# Designing an antibody Fv against an IDEAL domain-containing protein from Bacillaceae

Target sequence: MKNEKSYTELMKARKMSKKVSVEAFMMNVYVQMIIDESLFHYHKNLLQEKIDSALDANDPSLFHLLSARYKKFLNDWGVAA

Starting Fv, numbered sequentially along each chain: VH: QVQLVQSGAEVKKPGESVKVSCKASGYDFELYRMHWVRQAPGQGLEWMGWILALFGLTQYNEKFKGRVTITADKSTSTAYMELSSLRSEDTAVYYCARAGPAMNYWGQGTTVTVSS VL: DIQMTQSPSSLSASVGDRVTITCKASQNISKYLAWYQQKPGKAPKLLISSASRLQSGVPSRFSGSGSGTDFTLTISSLQPEDFATYFCQQNLVSPYTFGQGTKVEIK

Here is the predicted structure of the unmutated complex.
Amino acid sequence: MKNEKSYTELMKARKMSKKVSVEAFMMNVYVQMIIDESLFHYHKNLLQEKIDSALDANDPSLFHLLSARYKKFLNDWGVAA
Amino acid sequence: QVQLVQSGAEVKKPGESVKVSCKASGYDFELYRMHWVRQAPGQGLEWMGWILALFGLTQYNEKFKGRVTITADKSTSTAYMELSSLRSEDTAVYYCARAGPAMNYWGQGTTVTVSS
Amino acid sequence: DIQMTQSPSSLSASVGDRVTITCKASQNISKYLAWYQQKPGKAPKLLISSASRLQSGVPSRFSGSGSGTDFTLTISSLQPEDFATYFCQQNLVSPYTFGQGTKVEIK
């Protein structure tokens, strides 16, 4: 199947792959954490801005809808309300 | 309330493609990852990939590399999963699932049968 | 890829029994572990996130514990509606792999 590589190349790749595998794993975890952190704060700020706008417009039904949505959002991310 | 409604069952021949839709409602569609997970008859669950429409990001299980494409239409709050070059082994129920961060809402599933 | 191994693959139990299902990760996943319940013909349902966080609407007889590589789902007193298949899943890093499942059957 993998006729494209010599035995020596495969053994070198295996060594590099082990170290690269650990480094790639940690980078993947870090990237996922950054994405999740960025998404959480963007989402939170967006909902807070919408809630503030509903208050400024004196719109109690929209305020209550957005507040419920905010509570659900926090619960989804496991943040104590 | 959060609801995910998937397109109907499909019967396909080997070599064809299938595109399953997942229409979302009750939440801000672009702000949550949408995952695709499949389950072959009598088997476990297999993660296929996700899309985050907000940033236009996708990630795929390498097992399906080159055969799966996940897309989203923000204007209709609909996610799509397309699987090409179908084989009999692709016979399964295909689910969409909203995560934030765990998969807390699932679609009803779409049965795809691949037979000659 | 992180392999998720569940034990046992199936078990038979009676209503009122204490049921314990274990899940082992091939690498340290901290607490990034979820448990799902699936009944025949239905989509999975999230029970536990972050190893021990019980989801809203899930009965308190369900609990999760563990960190790192060894995790446990416990049903303190099995009810008729709990006969189902249970899956663990790591959500630390893609691909987000599932355990092979544990089928809980009536004895």

All structures and effects described here are computed rather than measured, and real binding may differ.

## Step 1: heavy-chain Tyr32His, Leu54Pro and Asn104Ser

Are these mutations expected to weaken binding?

Prediction: Yes, greatly. The variant has no reliable placement on the target. In the parent sequence, the best design so far, Tyr32 and Asn104 hydrogen-bond to target Asp76, while Leu54 rests against target Tyr42. Shorter side chains may miss Asp76, and proline may distort CDR-H2, but these effects cannot be separated.

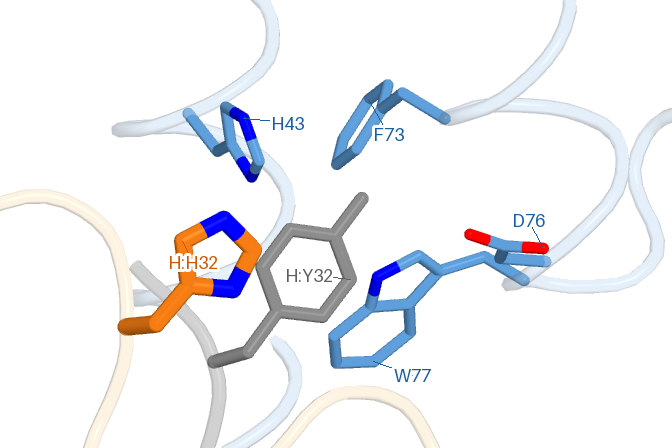
Heavy-chain Tyr32His near target His43, Phe73, Asp76 and Trp77, with the old side chain gray, the new one orange and the target's residues blue. Here and below, any dashes link polar atoms that lie close in one sampled model; the description keeps to bonds found in a majority of the models.

## Step 2: heavy-chain Tyr32Asp and light-chain Arg53Met

Is this variant a gain, a loss or neutral for modelled binding?

Prediction: Neutral. Asp32 gives up tyrosine's contacts with target Asp76 and Trp77 and only grazes His43. Met53 stays against target Gly78 but loses arginine's hydrogen bonds to Asn75. These contacts appear dispensable, or are offset as heavy-chain Leu31 reaches target Leu46. The parent sequence stays.

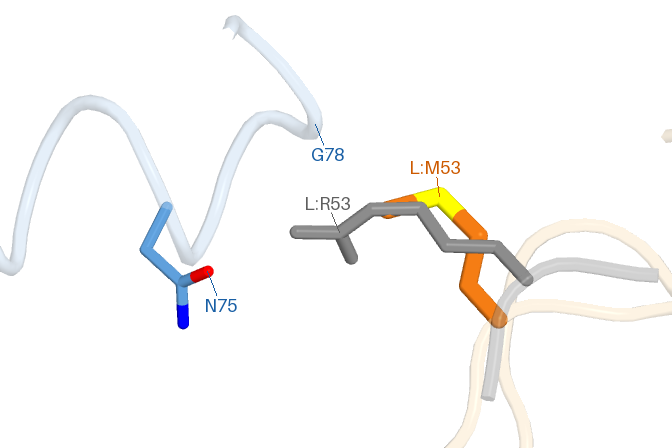
Light-chain Arg53Met beside target Asn75 and Gly78.

## Step 3: heavy-chain Arg33Ile

What does this mutation do to the binder's computed affinity?

Prediction: It lowers it sharply, leaving no dependable pose. Arg33, in CDR-H1, forms a salt bridge with target Asp36 and a hydrogen bond with Gln32. Short, uncharged isoleucine can supply neither, which suggests that arginine anchors the interface. Arg33 is kept.

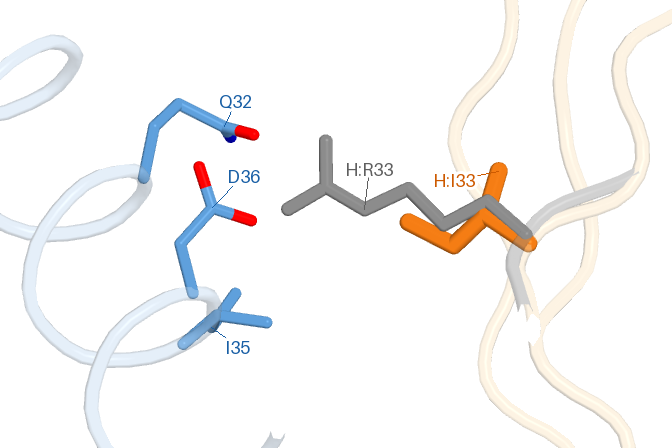
Heavy-chain Arg33Ile, laid onto the earlier design's pose, near target Gln32, Ile35 and Asp36.

## Step 4: heavy-chain Arg33Gly and Pro101Gly

Should this variant hold the target more firmly than the parent sequence does?

Prediction: No, far less firmly, and its position is uncertain. Glycines remove both the arginine that pairs with target Asp36 and the proline ring lying against target Trp77. Losing Arg33 could be enough, given step 3, so this says little about position 101.

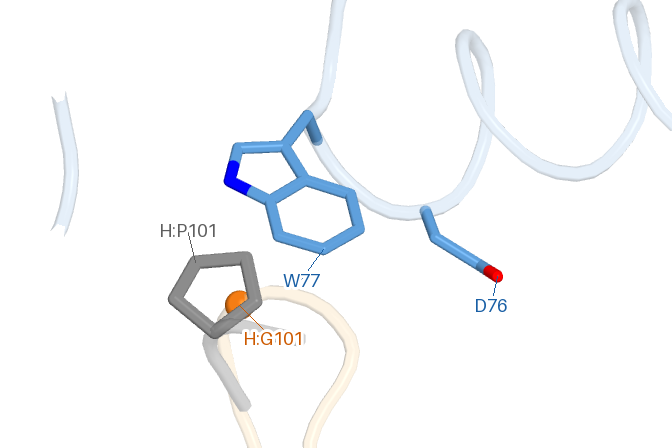
Heavy-chain Pro101Gly, laid onto the earlier design's pose, near target Asp76 and Trp77.

## Step 5: heavy-chain Leu52Tyr and Pro101Ala, light-chain Asn28Arg

Are these mutations predicted to weaken binding?

Prediction: No, they strengthen it greatly, and this becomes the parent sequence. Ala101, in CDR-H3, keeps the contact with target Trp77 and adds a backbone-to-backbone hydrogen bond with Asp76. Unlike proline, alanine has a backbone NH to donate, a plausible but unisolated source of the gain. Tyr52 meets target Leu39 as leucine did, and light-chain position 28 makes no lasting contact before or after.

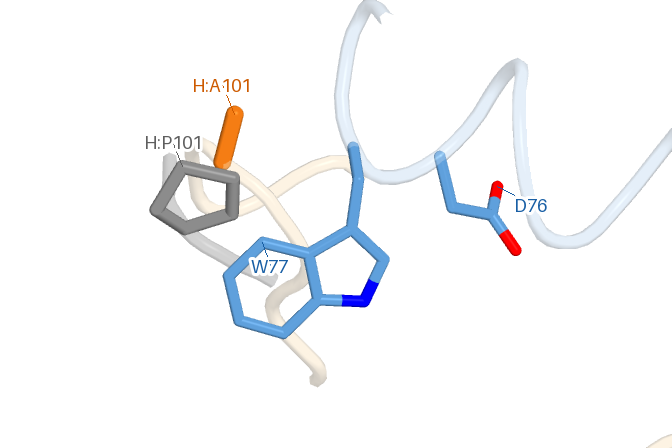
Heavy-chain Pro101Ala beside target Asp76 and Trp77.

## Step 6: heavy-chain Leu31Gln, light-chain Arg53Asn and Ser94Leu

For predicted binding, is this a gain, a loss or neutral?

Prediction: Neutral. Polar Gln31 keeps target His43 but loses leucine's packing with Tyr42 and Leu46, and Asn53 drops the hydrogen bonds to target Asn75. Leu94 packs against target Gln32, which serine only brushed, and its backbone bonds to Asn28. Gains and losses may cancel, and nothing is carried forward.

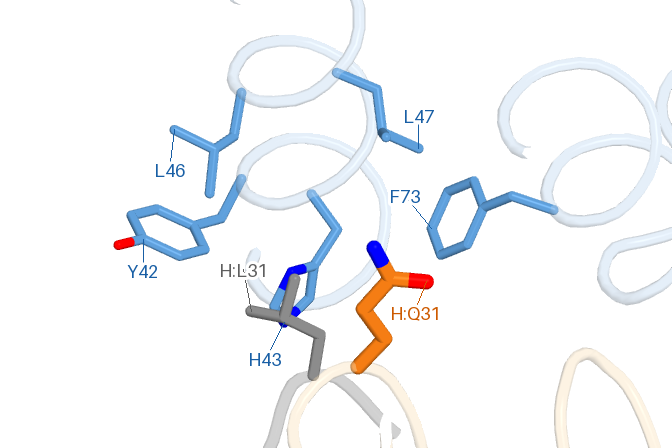
Heavy-chain Leu31Gln among target Tyr42, His43, Leu46, Leu47 and Phe73.

## Step 7: heavy-chain Gly100Pro, light-chain Arg53His and Ser94Arg

How does expected affinity respond to these mutations?

Prediction: It falls steeply, with no trustworthy pose. Gly100 lies just against target Asp76 and Trp77, where rigid proline could disturb the neighbouring Ala101 backbone bond. Arg94 might also crowd target Gln32. Position 53 has tolerated other replacements, making histidine a less likely cause. The parent sequence stands.

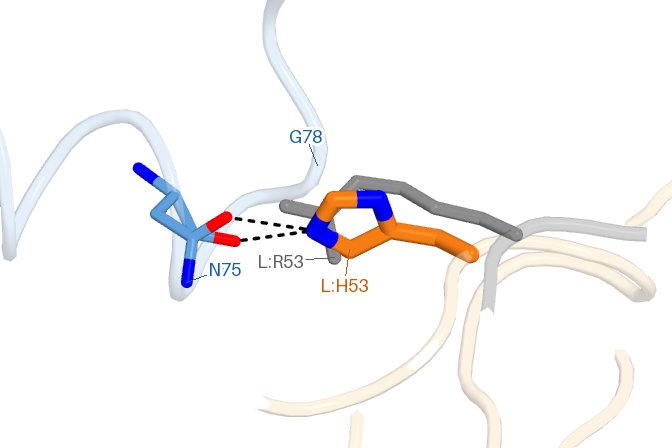
Light-chain Arg53His near target Asn75 and Gly78.

## Step 8: heavy-chain Leu54Glu and Asn104Asp

Would you expect a firmer hold than the parent sequence has?

Prediction: No, a much weaker one, without a settled pose. Glu54 puts a charge where leucine lay against target Tyr42. Asp104 replaces a hydrogen-bond partner of target Asp76 with a like charge that probably repels it. Either could be responsible, and neither is kept.

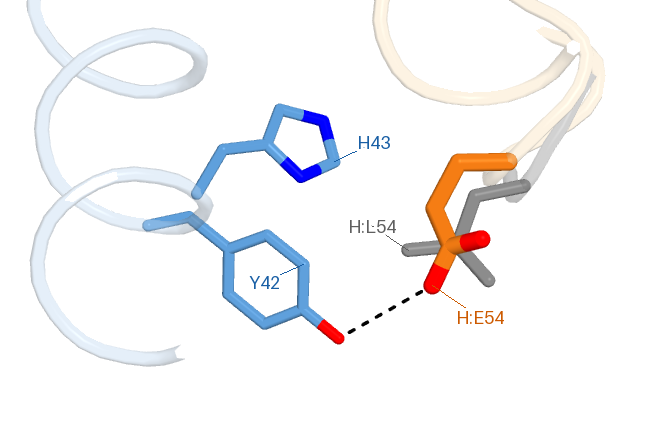
Heavy-chain Leu54Glu near target Tyr42 and His43.

## Step 9: heavy-chain Tyr32Lys, Gly100Phe and Ala101Ser

Do these mutations weaken modelled binding?

Prediction: Yes, severely, and the variant cannot be placed with confidence. All three original residues touch target Asp76. Since Tyr32 was replaceable in step 2 and serine retains a backbone NH, bulky Phe100 is a reasonable suspect, though untested alone. The parent sequence is unchanged.

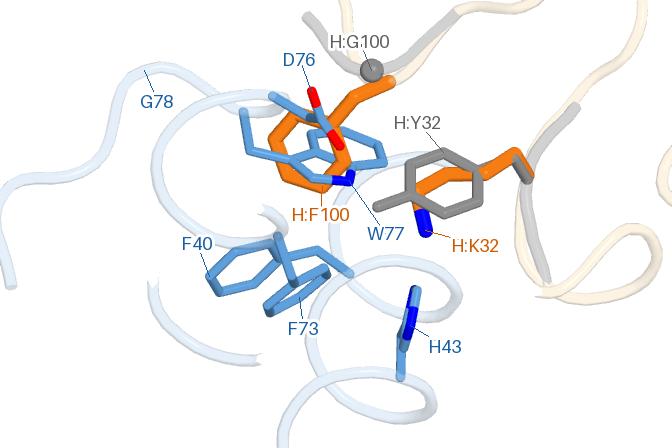
Heavy-chain Tyr32Lys and Gly100Phe, laid onto the earlier design's pose, near target Phe40, His43, Phe73, Asp76, Trp77 and Gly78.

## Step 10: light-chain Ser94Thr

Would you label this a gain, a loss or neutral for computed binding?

Prediction: Gain. Ser94, in CDR-L3, only skims target Gln32, whereas Thr94 hydrogen-bonds to target Asn28 through both backbone and side chain. Threonine's extra methyl group may hold the hydroxyl in a useful orientation. Although a few contacts elsewhere fade, this becomes the parent sequence.

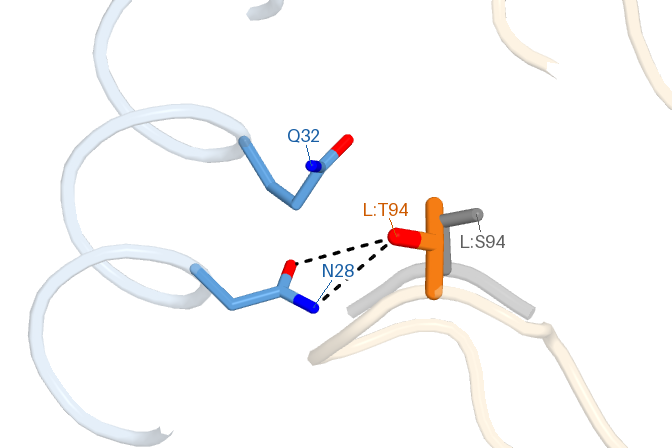
Light-chain Ser94Thr beside target Asn28 and Gln32.

## Step 11: heavy-chain Leu31Trp and Tyr52Leu

What do these mutations do to predicted affinity?

Prediction: They raise it, and both are carried forward. Trp31 covers target Tyr42, His43 and Leu46 as leucine did, probably burying more surface with its broad ring. Position 52 returns to leucine and still meets target Leu39. Nearby, heavy-chain Asp28 gains a hydrogen bond to target His43. Neither mutation can take sole credit.

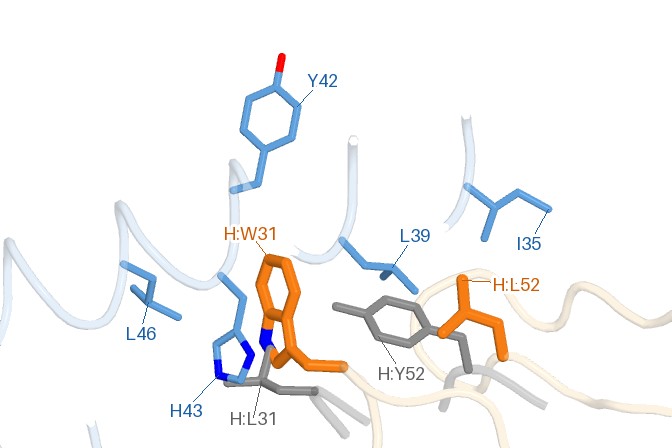
Heavy-chain Leu31Trp and Tyr52Leu with target Ile35, Leu39, Tyr42, His43 and Leu46.

## Step 12: heavy-chain Asp28Ile

Is the target expected to be bound more firmly than by the parent sequence?

Prediction: No, much less firmly. Asp28, in CDR-H1, forms a salt bridge with target Arg69 and a hydrogen bond with His43, while Ile28 makes no stable contact. With only one residue changed, the loss points to a need for the carboxylate, so aspartate stays.

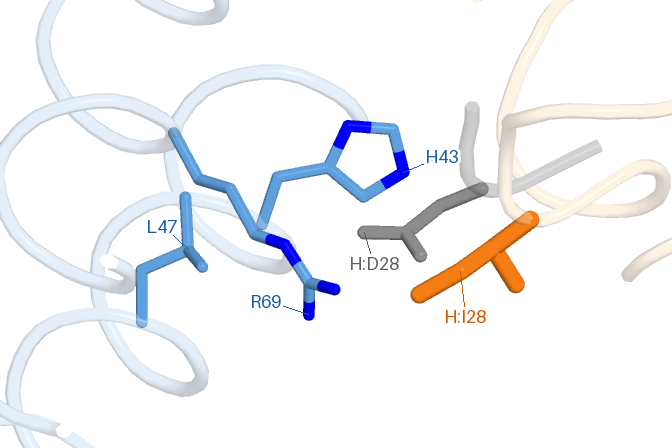
Heavy-chain Asp28Ile near target His43, Leu47 and Arg69.

## Step 13: heavy-chain Gln59Asn, light-chain Leu92Ile and Thr94Ser

Is binding predicted to weaken with these mutations?

Prediction: Yes, it is. Asn59, one carbon shorter than glutamine, loses the hydrogen bond to target Gln32. Ser94 gives up both bonds to target Asn28, undoing step 10, while Ile92 preserves the contact with target Val29. The polar losses are the likelier cause, and the parent sequence remains.

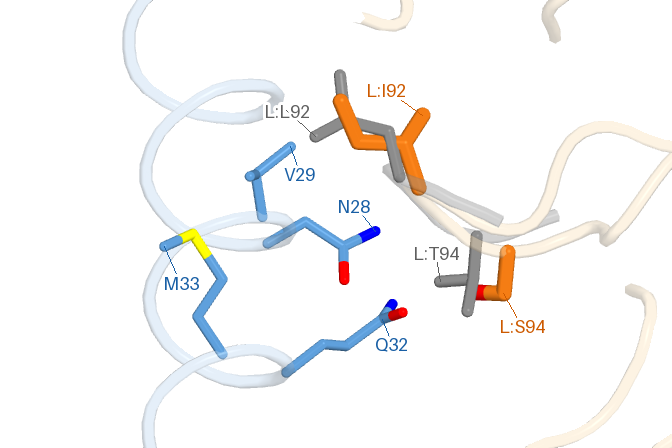
Light-chain Leu92Ile and Thr94Ser near target Asn28, Val29, Gln32 and Met33.

## Step 14: heavy-chain Asp28Tyr, light-chain Tyr32Trp and Tyr96Ile

In modelled binding, does this variant count as a gain, a loss or neutral?

Prediction: A large loss, with no credible pose. Tyr28 lacks the charge that pairs with target Arg69, Ile96 lacks the hydroxyl that bonds to target Gln32, and Trp32 adds bulk beside target Met33. Step 12 suggests that losing Asp28 could suffice. All three are discarded.

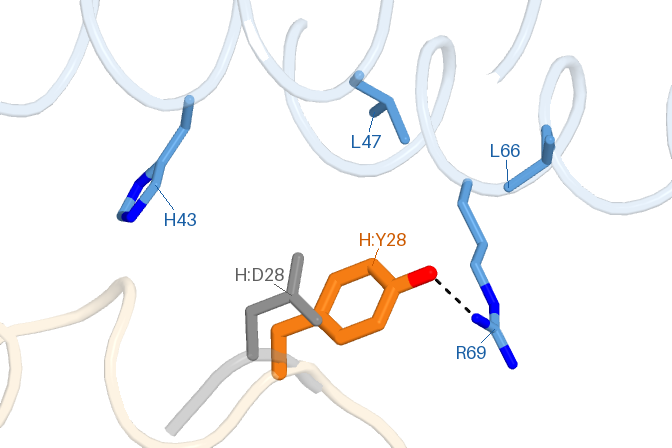
Heavy-chain Asp28Tyr near target His43, Leu47, Leu66 and Arg69.

## Step 15: heavy-chain Gly100Asn and light-chain Arg53Lys

What happens to computed affinity with these mutations?

Prediction: It drops. Asn100 bonds to the backbone of target Asp76 and packs against Trp77, and Lys53 bonds to the backbone of target Gly78, where arginine simply packed. However, heavy-chain Ala101 and Asn104 lose their bonds to Asp76, and Ala101 leaves Trp77. The new contacts seem to displace better ones, so the parent sequence stays.

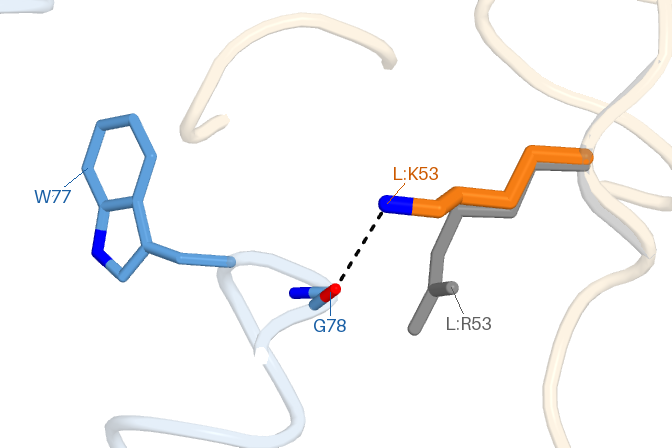
Light-chain Arg53Lys near target Trp77 and Gly78, with the old binder laid onto the new pose.

## Step 16: heavy-chain Leu52Asp and Leu54Ala

Should this pair give a firmer grip than the parent sequence?

Prediction: No, a far looser one. Asp52 gains a hydrogen bond to target His43 but abandons Leu39, which both leucine and tyrosine covered. Position 54 trades a faint touch on Leu39 for one on His43. Heavy-chain Asp28 also loses His43, and Trp31 shifts off target Tyr42. A polar bond appears a poor substitute for hydrophobic packing here, and both leucines remain.

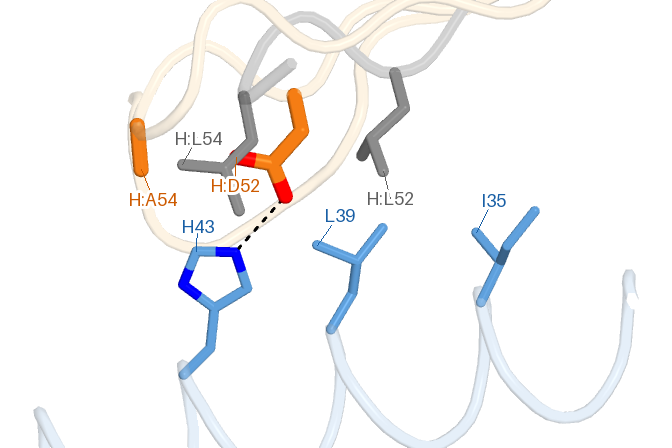
Heavy-chain Leu52Asp and Leu54Ala near target Ile35, Leu39 and His43.

## Step 17: heavy-chain Arg33Asn and Tyr105Phe

Would these mutations be expected to weaken binding?

Prediction: Yes, drastically, and no reliable pose emerges. Arg33 bonds to target Gln32, lies along Ile35 and pairs with Asp36, whereas asparagine has neither its reach nor its charge. Tyr105 only brushes target Asp76, so losing arginine probably dominates, as steps 3 and 4 suggest. Neither mutation is kept.

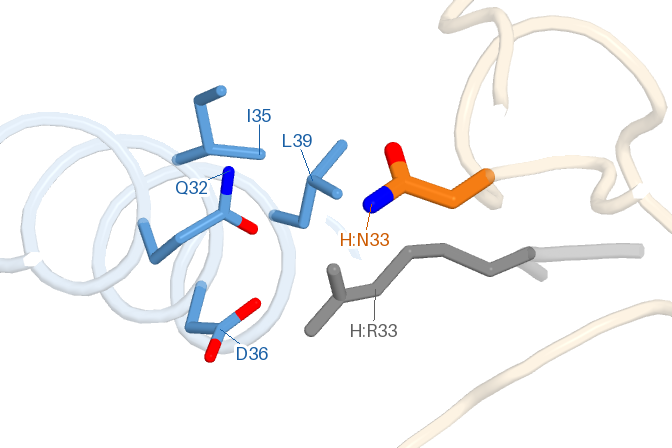
Heavy-chain Arg33Asn near target Gln32, Ile35, Asp36 and Leu39.

## The final design

The best design comes from step 11 and carries heavy-chain Leu31Trp and Pro101Ala with light-chain Asn28Arg and Ser94Thr. It is predicted to bind far better than the starting Fv, with a confidently modelled interface.

Final sequence: VH: QVQLVQSGAEVKKPGESVKVSCKASGYDFEWYRMHWVRQAPGQGLEWMGWILALFGLTQYNEKFKGRVTITADKSTSTAYMELSSLRSEDTAVYYCARAGAAMNYWGQGTTVTVSS VL: DIQMTQSPSSLSASVGDRVTITCKASQRISKYLAWYQQKPGKAPKLLISSASRLQSGVPSRFSGSGSGTDFTLTISSLQPEDFATYFCQQNLVTPYTFGQGTKVEIK

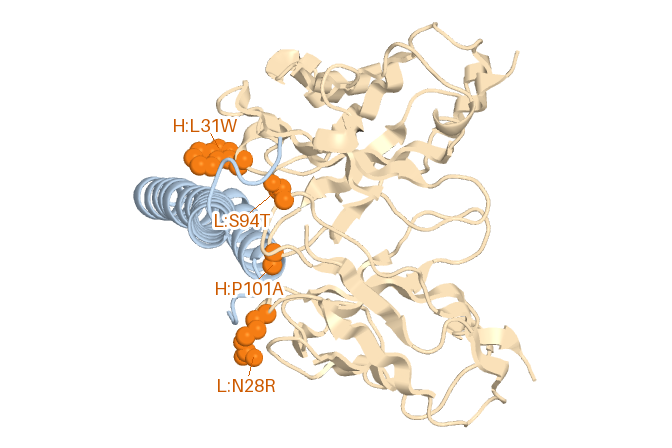
The whole final complex, with the target pale blue, the binder pale orange and side chains that differ from the start as orange spheres.

## What this target wants from a binder

The predictions favor two charged heavy-chain anchors: Arg33 facing target Asp36 and Gln32, and Asp28 facing target Arg69 and His43. Every variant replacing either fares much worse.

They also favor hydrophobic cover, with heavy-chain Trp31 over target Tyr42, His43 and Leu46, and leucine or tyrosine at heavy-chain 52 over target Leu39. Light-chain Leu92 and Val93 cover target Val29, with Val93 also reaching Phe25, though their importance is not isolated.

Polar partners complete the modelled interface. Light-chain Thr94 bonds to target Asn28, while heavy-chain Gln59 and light-chain Tyr96 bond to target Gln32. Target Asp76 is held by heavy-chain Arg98, Asn104 and the Ala101 backbone. Heavy-chain Tyr32 and light-chain Arg53 appear more adaptable.

On evidence from combined mutations, the predictions argue against any enlargement of heavy-chain Gly100, against acidic residues at heavy-chain 52, 54 or 104, and against new contacts that displace the existing bonds to target Asp76.